# Side-chain recognition between a nanobody and a cyclic nucleotide-binding domain protein

The starting design was a 122-residue nanobody directed at a cyclic nucleotide-binding domain-containing protein from Pseudonocardiales. All structures here were computed, and every effect on binding is a prediction drawn from them, not a measurement.

Target sequence: MSSPPAPGLYCVFRRREVVIPAGDQLPYVDEDWADALVVVASGEVDLCCSRGGSRRFGPGSLLFFVGLGLVALRNPGLGPTVLVAHSRS

Starting nanobody, numbered sequentially rather than by an antibody scheme: QVQLVESGGGLVQAGGSLRLSCAASGSTISLYDMGWYRQAPGKQRELVAVITTSGRTRYADSVEGRSTISSDNAKNTVYLQLSSLKPEDTAVYYCNAFRFPDRDSFSYENYWGQGTQVTVSS

This is the structural model for those sequences.
């Protein structure tokens, strides 16, 4: 952040890239992704649920993870998956 | 770097119980979300249980009600108690330590143990 805007007149967003290597998976807890709007920037990601099912999303997908019962984010592909998370805090 | 060593696996009859242990070194487990995963031959590694840095626990539906994850910070060890074991619980069980060291970072720490075999005979 280069400098803050004037008091009381802005929205502050954070941008975070998360790279999941090919064939890897990340444990998921809601607090790591709180208030995050997530874009799949490249590759694919499986959203793995506590029930054992999963759903696959590809590049350009716009996702909000919190409250879905997720337990893991898996990269099913042969290359890296890049997720870009935009959050207010 | 964190090293994780699982123990407590073995052969058990259906309906029995096991307690798995994961001894950690190189850092304190209180800094990590600690978890247990399992992988049967030809299948993907799946969550069994996780305990977060805040002490919240979550379980896969397949083991809900018959498993308990817990931690002992003094021993730097995480446990998984499995009861009412079924043949479908047969798998290699892996310990995991995970965290984002900085919420603004695009790096994370994701450590796995070598696994311990659990075999449930019918």

The binder laid its CDR3 across the target's strands. Its Phe98 packed against target Leu26 and Pro27, Phe100 against Val18 and Asp32, Phe106 against Glu17, and Tyr108 against Val18 and Leu26. Binder Asp104 formed a salt bridge with target Arg14, which also lay near the binder's like-charged Arg103.

In CDR1, Asp33 sat close to another acid, target Asp32. From CDR2, Thr52 and Arg58 rested on target Val29 and Val71, while framework residues reached target Pro27, Arg51, Val71 and Arg74. Each mutant was made from, and compared with, the best design so far, called the parent.

## F98V and F100K

The predicted consequence of F98V and F100K for complex formation was a loss. No reliable pose emerged, so the new contacts were unknown. The binder's two rings had covered target Leu26, Pro27, Val18 and Asp32. Valine offers less surface and lysine brings charge to a partly nonpolar patch, so either could have been responsible.

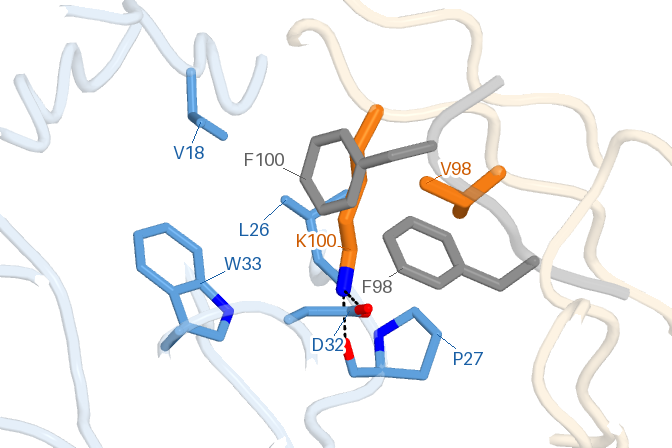
F98V and F100K near target Val18, Leu26, Pro27 and Asp32, with old side chains gray, new ones orange and target residues blue. Here and below, any dashes link polar atoms that lie close in one sampled model; the text counts only contacts that most of the models share.

## R58K

For the R58K mutant, binding was expected to be on par with the parent's. Like arginine, lysine packed on target Val71, and it added a hydrogen bond to the backbone of target Leu70. Elsewhere, binder Gln44 lost its hydrogen bond to target Arg74. The two long, basic side chains appeared interchangeable, and the parent was kept.

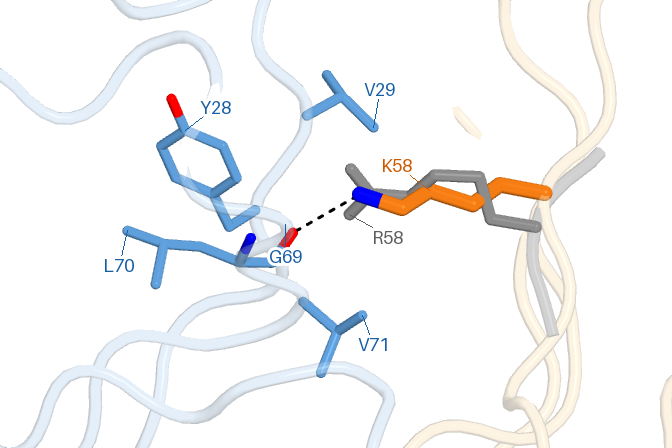
R58K beside target Leu70 and Val71.

## D33F

When D33F was introduced, predicted binding declined. The edit removed a binder acid from beside target Asp32, which should ease repulsion, yet the mutant could not be placed with confidence. A large ring may have been too much for this site.

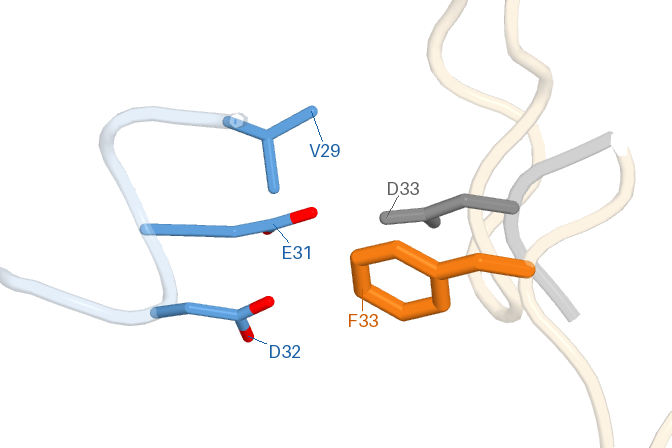
D33F with target Val29, Glu31 and Asp32.

## F100N and R103E

Following F100N and R103E, modelled binding was reduced, and no dependable pose remained. Binder Arg103 had donated a hydrogen bond to the backbone of target Glu31. Glutamate could not do so, though its charge might suit target Arg14. Asparagine, meanwhile, gave up the ring that covered target Val18, a plausible but unisolated cause.

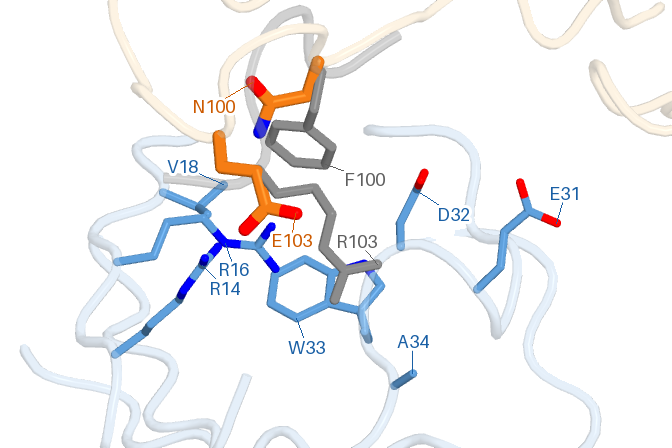
F100N and R103E, overlaid on the parent's pose, near target Arg14, Val18, Glu31 and Asp32.

## R58N and D104S

Grafting R58N and D104S onto the parent left its predicted grip unchanged. The binder's shorter Asn58 only grazed target Val71, and Ser104 gave up the salt bridge to target Arg14 without finding another partner. Neither original contact seemed essential, perhaps because exposed ion pairs gain little over solvation by water. Neither edit was retained.

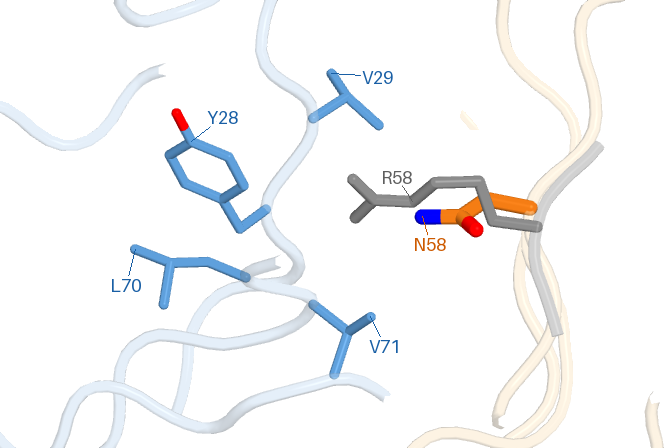
R58N near target Val29, Leu70 and Val71.

## R103H and F106R

R103H with F106R was predicted to weaken binding. Histidine shortened the binder side chain that had reached target Glu31, and arginine replaced the ring on target Glu17. A salt bridge to that glutamate was conceivable, but target Arg16 lay nearby too. Without a trustworthy pose, the cause remained open.

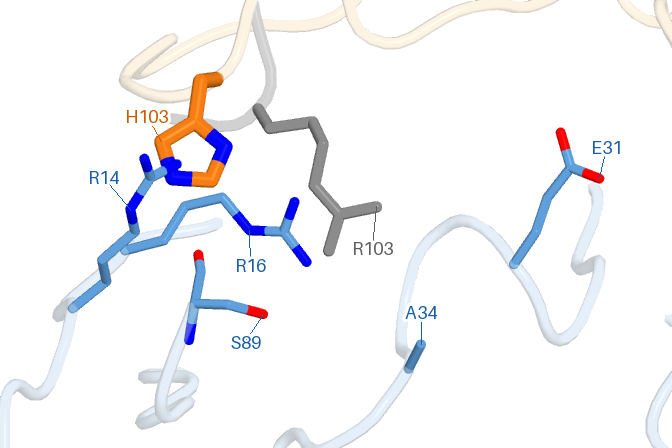
R103H, overlaid on the parent's pose, with target Arg14, Arg16 and Glu31.

## F106G

For F106G, the computed effect on complex formation was a large gain. Binder Phe106 had packed on target Glu17, whereas glycine only brushed Arg16, Glu17 and Val18. Contacts alone did not explain the gain. Losing the ring, or acquiring glycine's backbone freedom, may have let CDR3 settle better along the strand. This mutant became the parent.

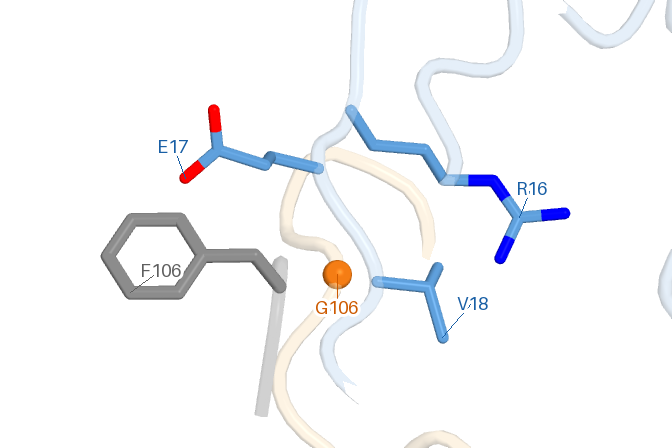
F106G alongside target Arg16, Glu17 and Val18.

## F98L and R103Y

With F98L and R103Y, binding was expected to be far weaker than the parent's, and the pose became uncertain. Binder Arg103 now only skimmed target Arg14 and Arg16, while Phe98 still packed on Leu26 and Pro27. Leucine may have been a poor substitute for a flat ring against proline, although the bulky tyrosine could also have interfered.

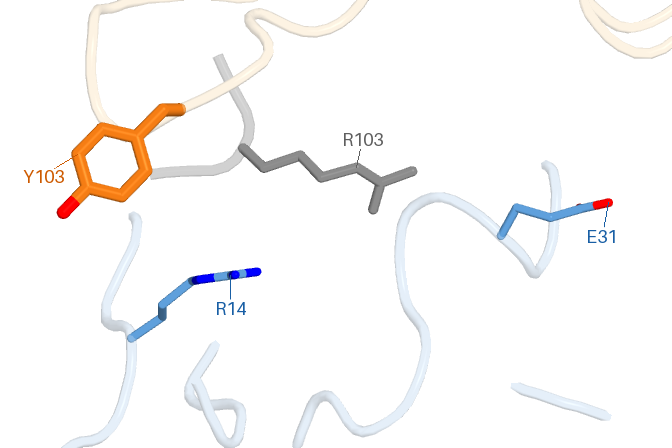
R103Y, overlaid on the parent's pose, near target Arg14 and Glu31.

## S107P

Once S107P was introduced, predicted binding fell sharply. Binder Ser107 had no lasting target contact to lose, yet the mutant had no convincing pose. Proline restricts the backbone and removes its amide hydrogen, so it probably distorted the loop between binder Gly106 and Tyr108.

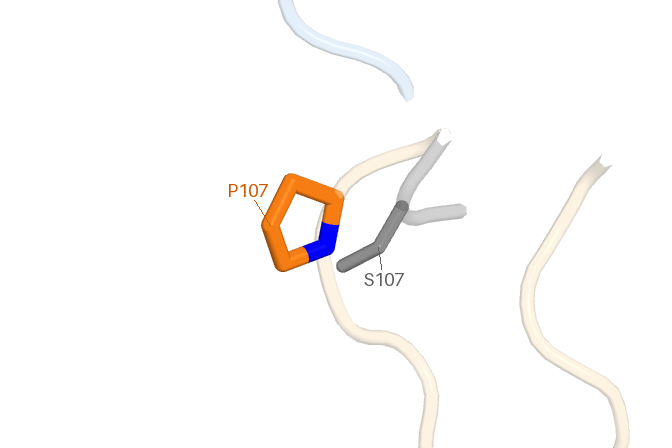
S107P, with no target residue close enough to be drawn.

## S105Q and G106F

After S105Q and G106F, modelled binding was greatly reduced. Both binder positions had lain lightly against the target strand around Arg16, and enlarging them left no reliable pose. Restoring the ring at 106 presumably undid the benefit of glycine, though glutamine may have contributed.

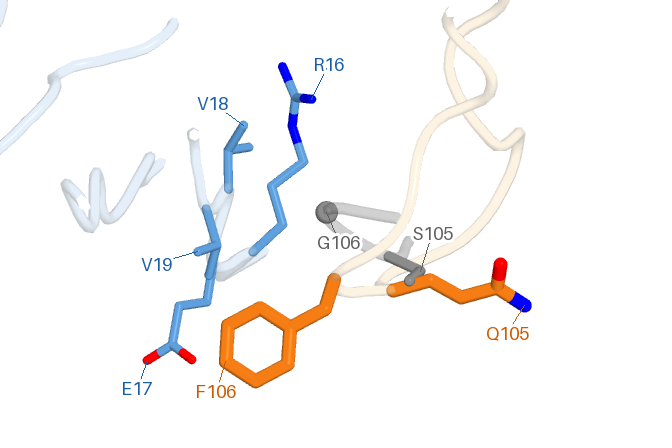
S105Q and G106F, overlaid on the parent's pose, along target Arg16, Glu17, Val18 and Val19.

## D33T and R58K

Adding D33T and R58K improved the parent's predicted grip. Threonine removed the binder's charge beside target Asp32 and packed on Pro27. Binder Lys58 kept the hydrogen bond that arginine made in this parent to the target's Leu70 backbone, and also packed on Val71.

The framework contacts shifted too. Binder Tyr37 moved from target Pro27 to Gln25, Leu47 picked up Pro27, and the Arg45 backbone bonded to Gln25. In CDR3, Tyr108 lost its hydrogen bond to the target's Val19 backbone.

R58K alone had been neutral in an earlier parent, which suggested that a small, uncharged residue at 33 mattered more, but threonine was never tested separately. Both edits were carried forward.

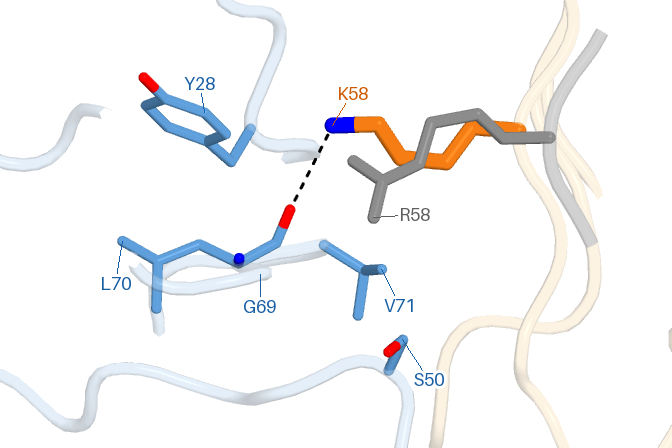
R58K among target Tyr28, Leu70 and Val71.

## S105E and G106D

S105E with G106D was computed to weaken binding. Binder Glu105 scarcely reached target Arg16. Asp106 packed on target Glu17 and hydrogen-bonded to its backbone, but thereby brought two negative charges together, and binder Thr33 lost contact with target Pro27. Repulsion or reduced loop flexibility may have outweighed the new contacts.

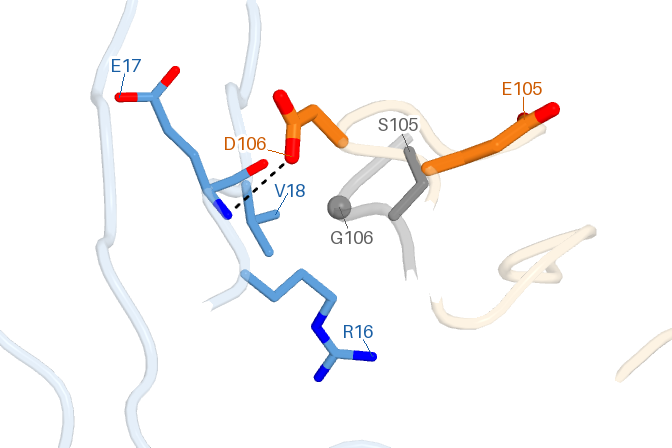
S105E and G106D beside target Arg16, Glu17 and Val18.

## L31S and G106F

For L31S and G106F together, the predicted result was a loss in complex formation. Binder position 31 had no stable target contact before or after. Phe106 packed on target Glu17 and formed a backbone hydrogen bond with Val19. These contacts did not account for the decline, which nonetheless fitted a preference for glycine at 106.

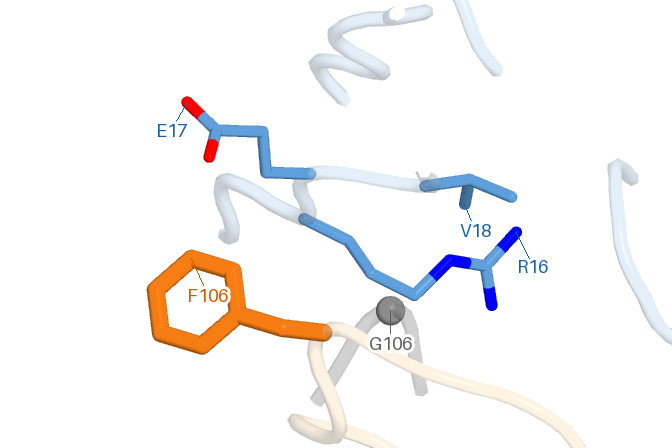
G106F against target Arg16, Glu17 and Val18.

## S107Y

The S107Y mutant was expected to bind about as well as the parent. Binder Ser107 had just grazed target Glu17, and tyrosine made no persistent contact. The side chain probably pointed away from the target, so bulk was tolerated where proline's constraint had not been. The parent stood.

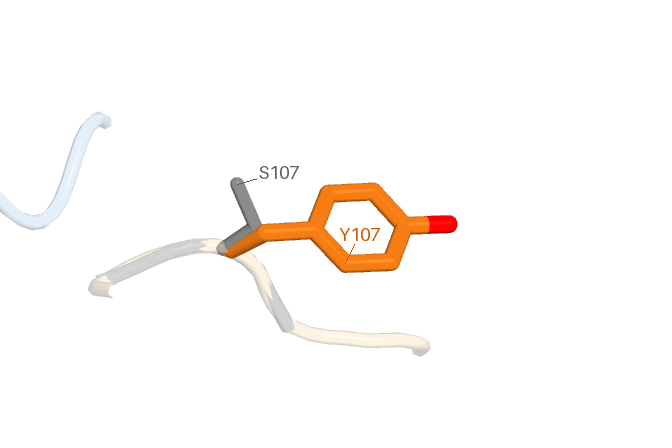
S107Y, with no target residue within drawing range.

## T53S and S54G

When T53S and S54G were introduced, predicted binding held steady. Binder position 53 stayed off the target, and glycine at 54 gave up only a glancing touch on target Glu31. Binder Lys58 gained a hydrogen bond to the backbone of target Tyr28. This part of CDR2 appeared peripheral, and the edits were not kept.

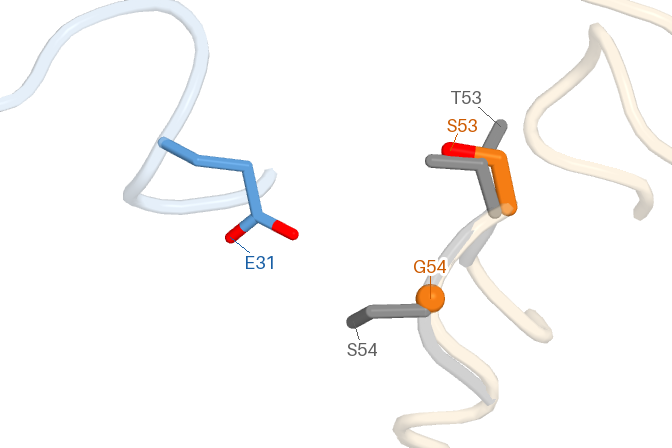
T53S and S54G near target Glu31.

## G106F and Y108I

Following G106F and Y108I, computed binding was much reduced. In the parent, binder Tyr108 packed on target Val18, Ile20 and Leu26 and hydrogen-bonded to Asp24. Isoleucine kept only Leu26, while binder Phe106 hardly met target Glu17. New contacts from binder Phe100 and Trp112 did not compensate. The smaller side chain at 108 likely left the hydrophobic patch underfilled, adding to the cost of losing glycine.

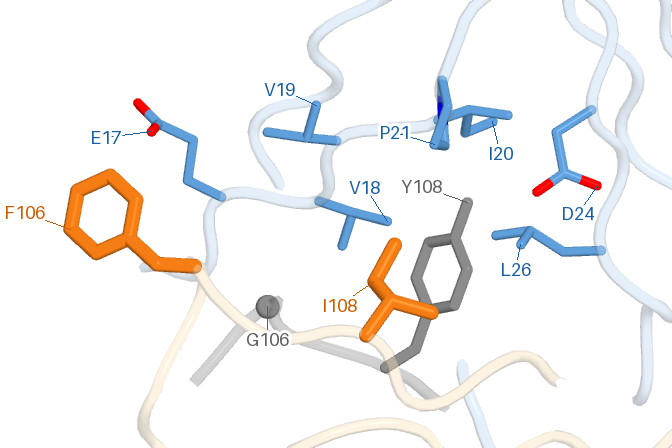
G106F and Y108I with target Glu17, Val18, Ile20, Asp24 and Leu26.

## R103D

Grafting R103D onto the parent made no real difference to its predicted grip. Aspartate removed the like-charge pairing with target Arg14 and preserved the hydrogen bond to it from the binder's backbone. Charge at 103 thus seemed unimportant, hinting that earlier losses involving this position owed more to the accompanying edits. Arginine stayed.

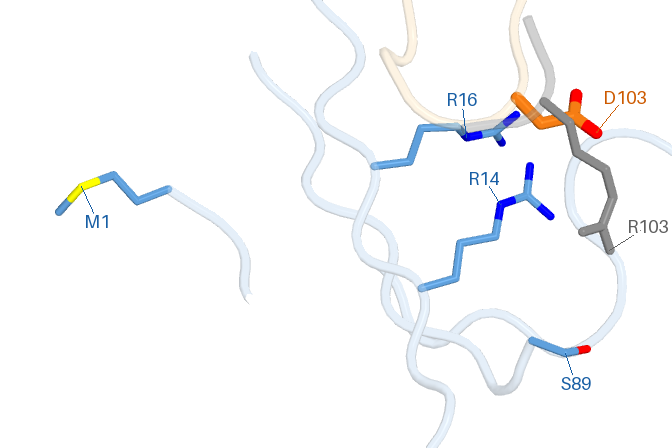
R103D near target Arg14 and Arg16.

## S107Y and Y108N

S107Y with Y108N was predicted to weaken binding severely. Binder Tyr107 again stayed clear of the target. Asn108 touched target Val18 and bonded to the Val19 backbone, but lost Ile20, Leu26 and Asp24. Farther off, binder Leu47 and Asp61 lost contacts with target Pro27 and Ser50. Since S107Y alone was neutral in this parent, the loss pointed to removal of the ring at 108.

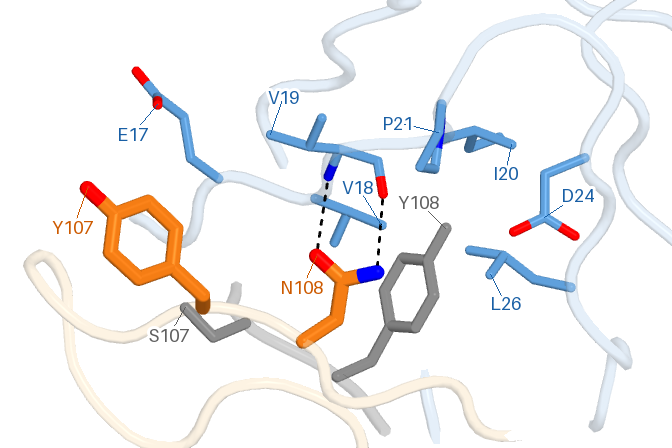
S107Y and Y108N near target Val18, Val19, Ile20, Asp24 and Leu26.

## N96S and Y108D

The modelled consequence of N96S and Y108D for complex formation was a large loss, with no credible pose. Binder Asn96 had only brushed target Pro27. Aspartate at 108 was the likelier cause, since it would put a charge on the target's hydrophobic patch and near its Asp24. The parent was retained.

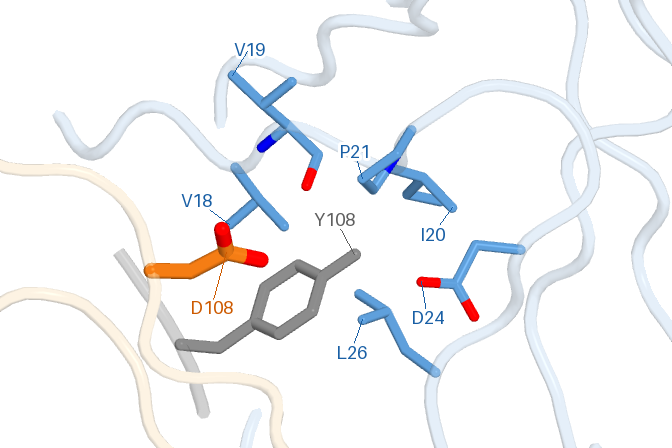
Y108D facing target Val18, Ile20, Asp24 and Leu26.

## The resulting design

The best design carried D33T, R58K and F106G. It had a confidently modelled interface and was predicted to bind far better than the starting nanobody.

Final sequence: QVQLVESGGGLVQAGGSLRLSCAASGSTISLYTMGWYRQAPGKQRELVAVITTSGRTKYADSVEGRSTISSDNAKNTVYLQLSSLKPEDTAVYYCNAFRFPDRDSGSYENYWGQGTQVTVSS

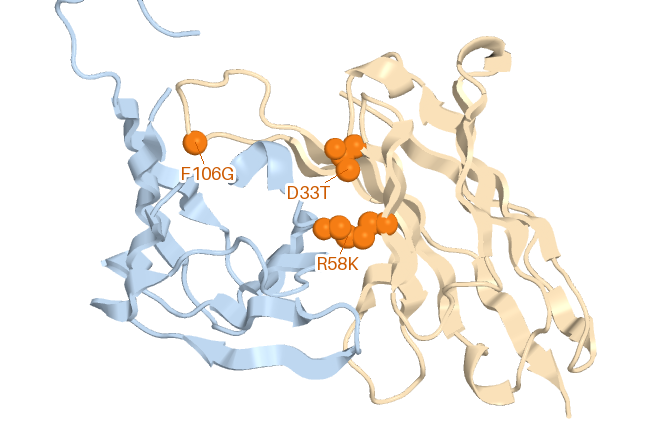
The whole final complex, with the target pale blue, the binder pale orange and the changed side chains as orange spheres.

## What the target wants from a binder

The predictions favored aromatic cover for the target's Val18, Ile20, Leu26 and Pro27. The evidence was clearest for binder Tyr108, which combined broad packing with a hydrogen bond to target Asp24. Binder Phe98 and Phe100 also appeared worth keeping, though each was changed only alongside another edit. Around this core, binder Tyr37, Arg45 and Asn110 held target Gln25, Leu47 packed on Pro27 and Val71, and Asp61 engaged Ser50 and Arg51, all untested by edits.

The models also favored glycine at binder position 106 and, less certainly, a small neutral residue such as threonine at 33. Lysine or arginine served at 58, while positions 53, 54, 103 and 104 tolerated some change. They disfavored phenylalanine at 33 or 106, proline at 107, smaller nonaromatic residues at 108, and paired acids at 105 and 106 beside target Glu17.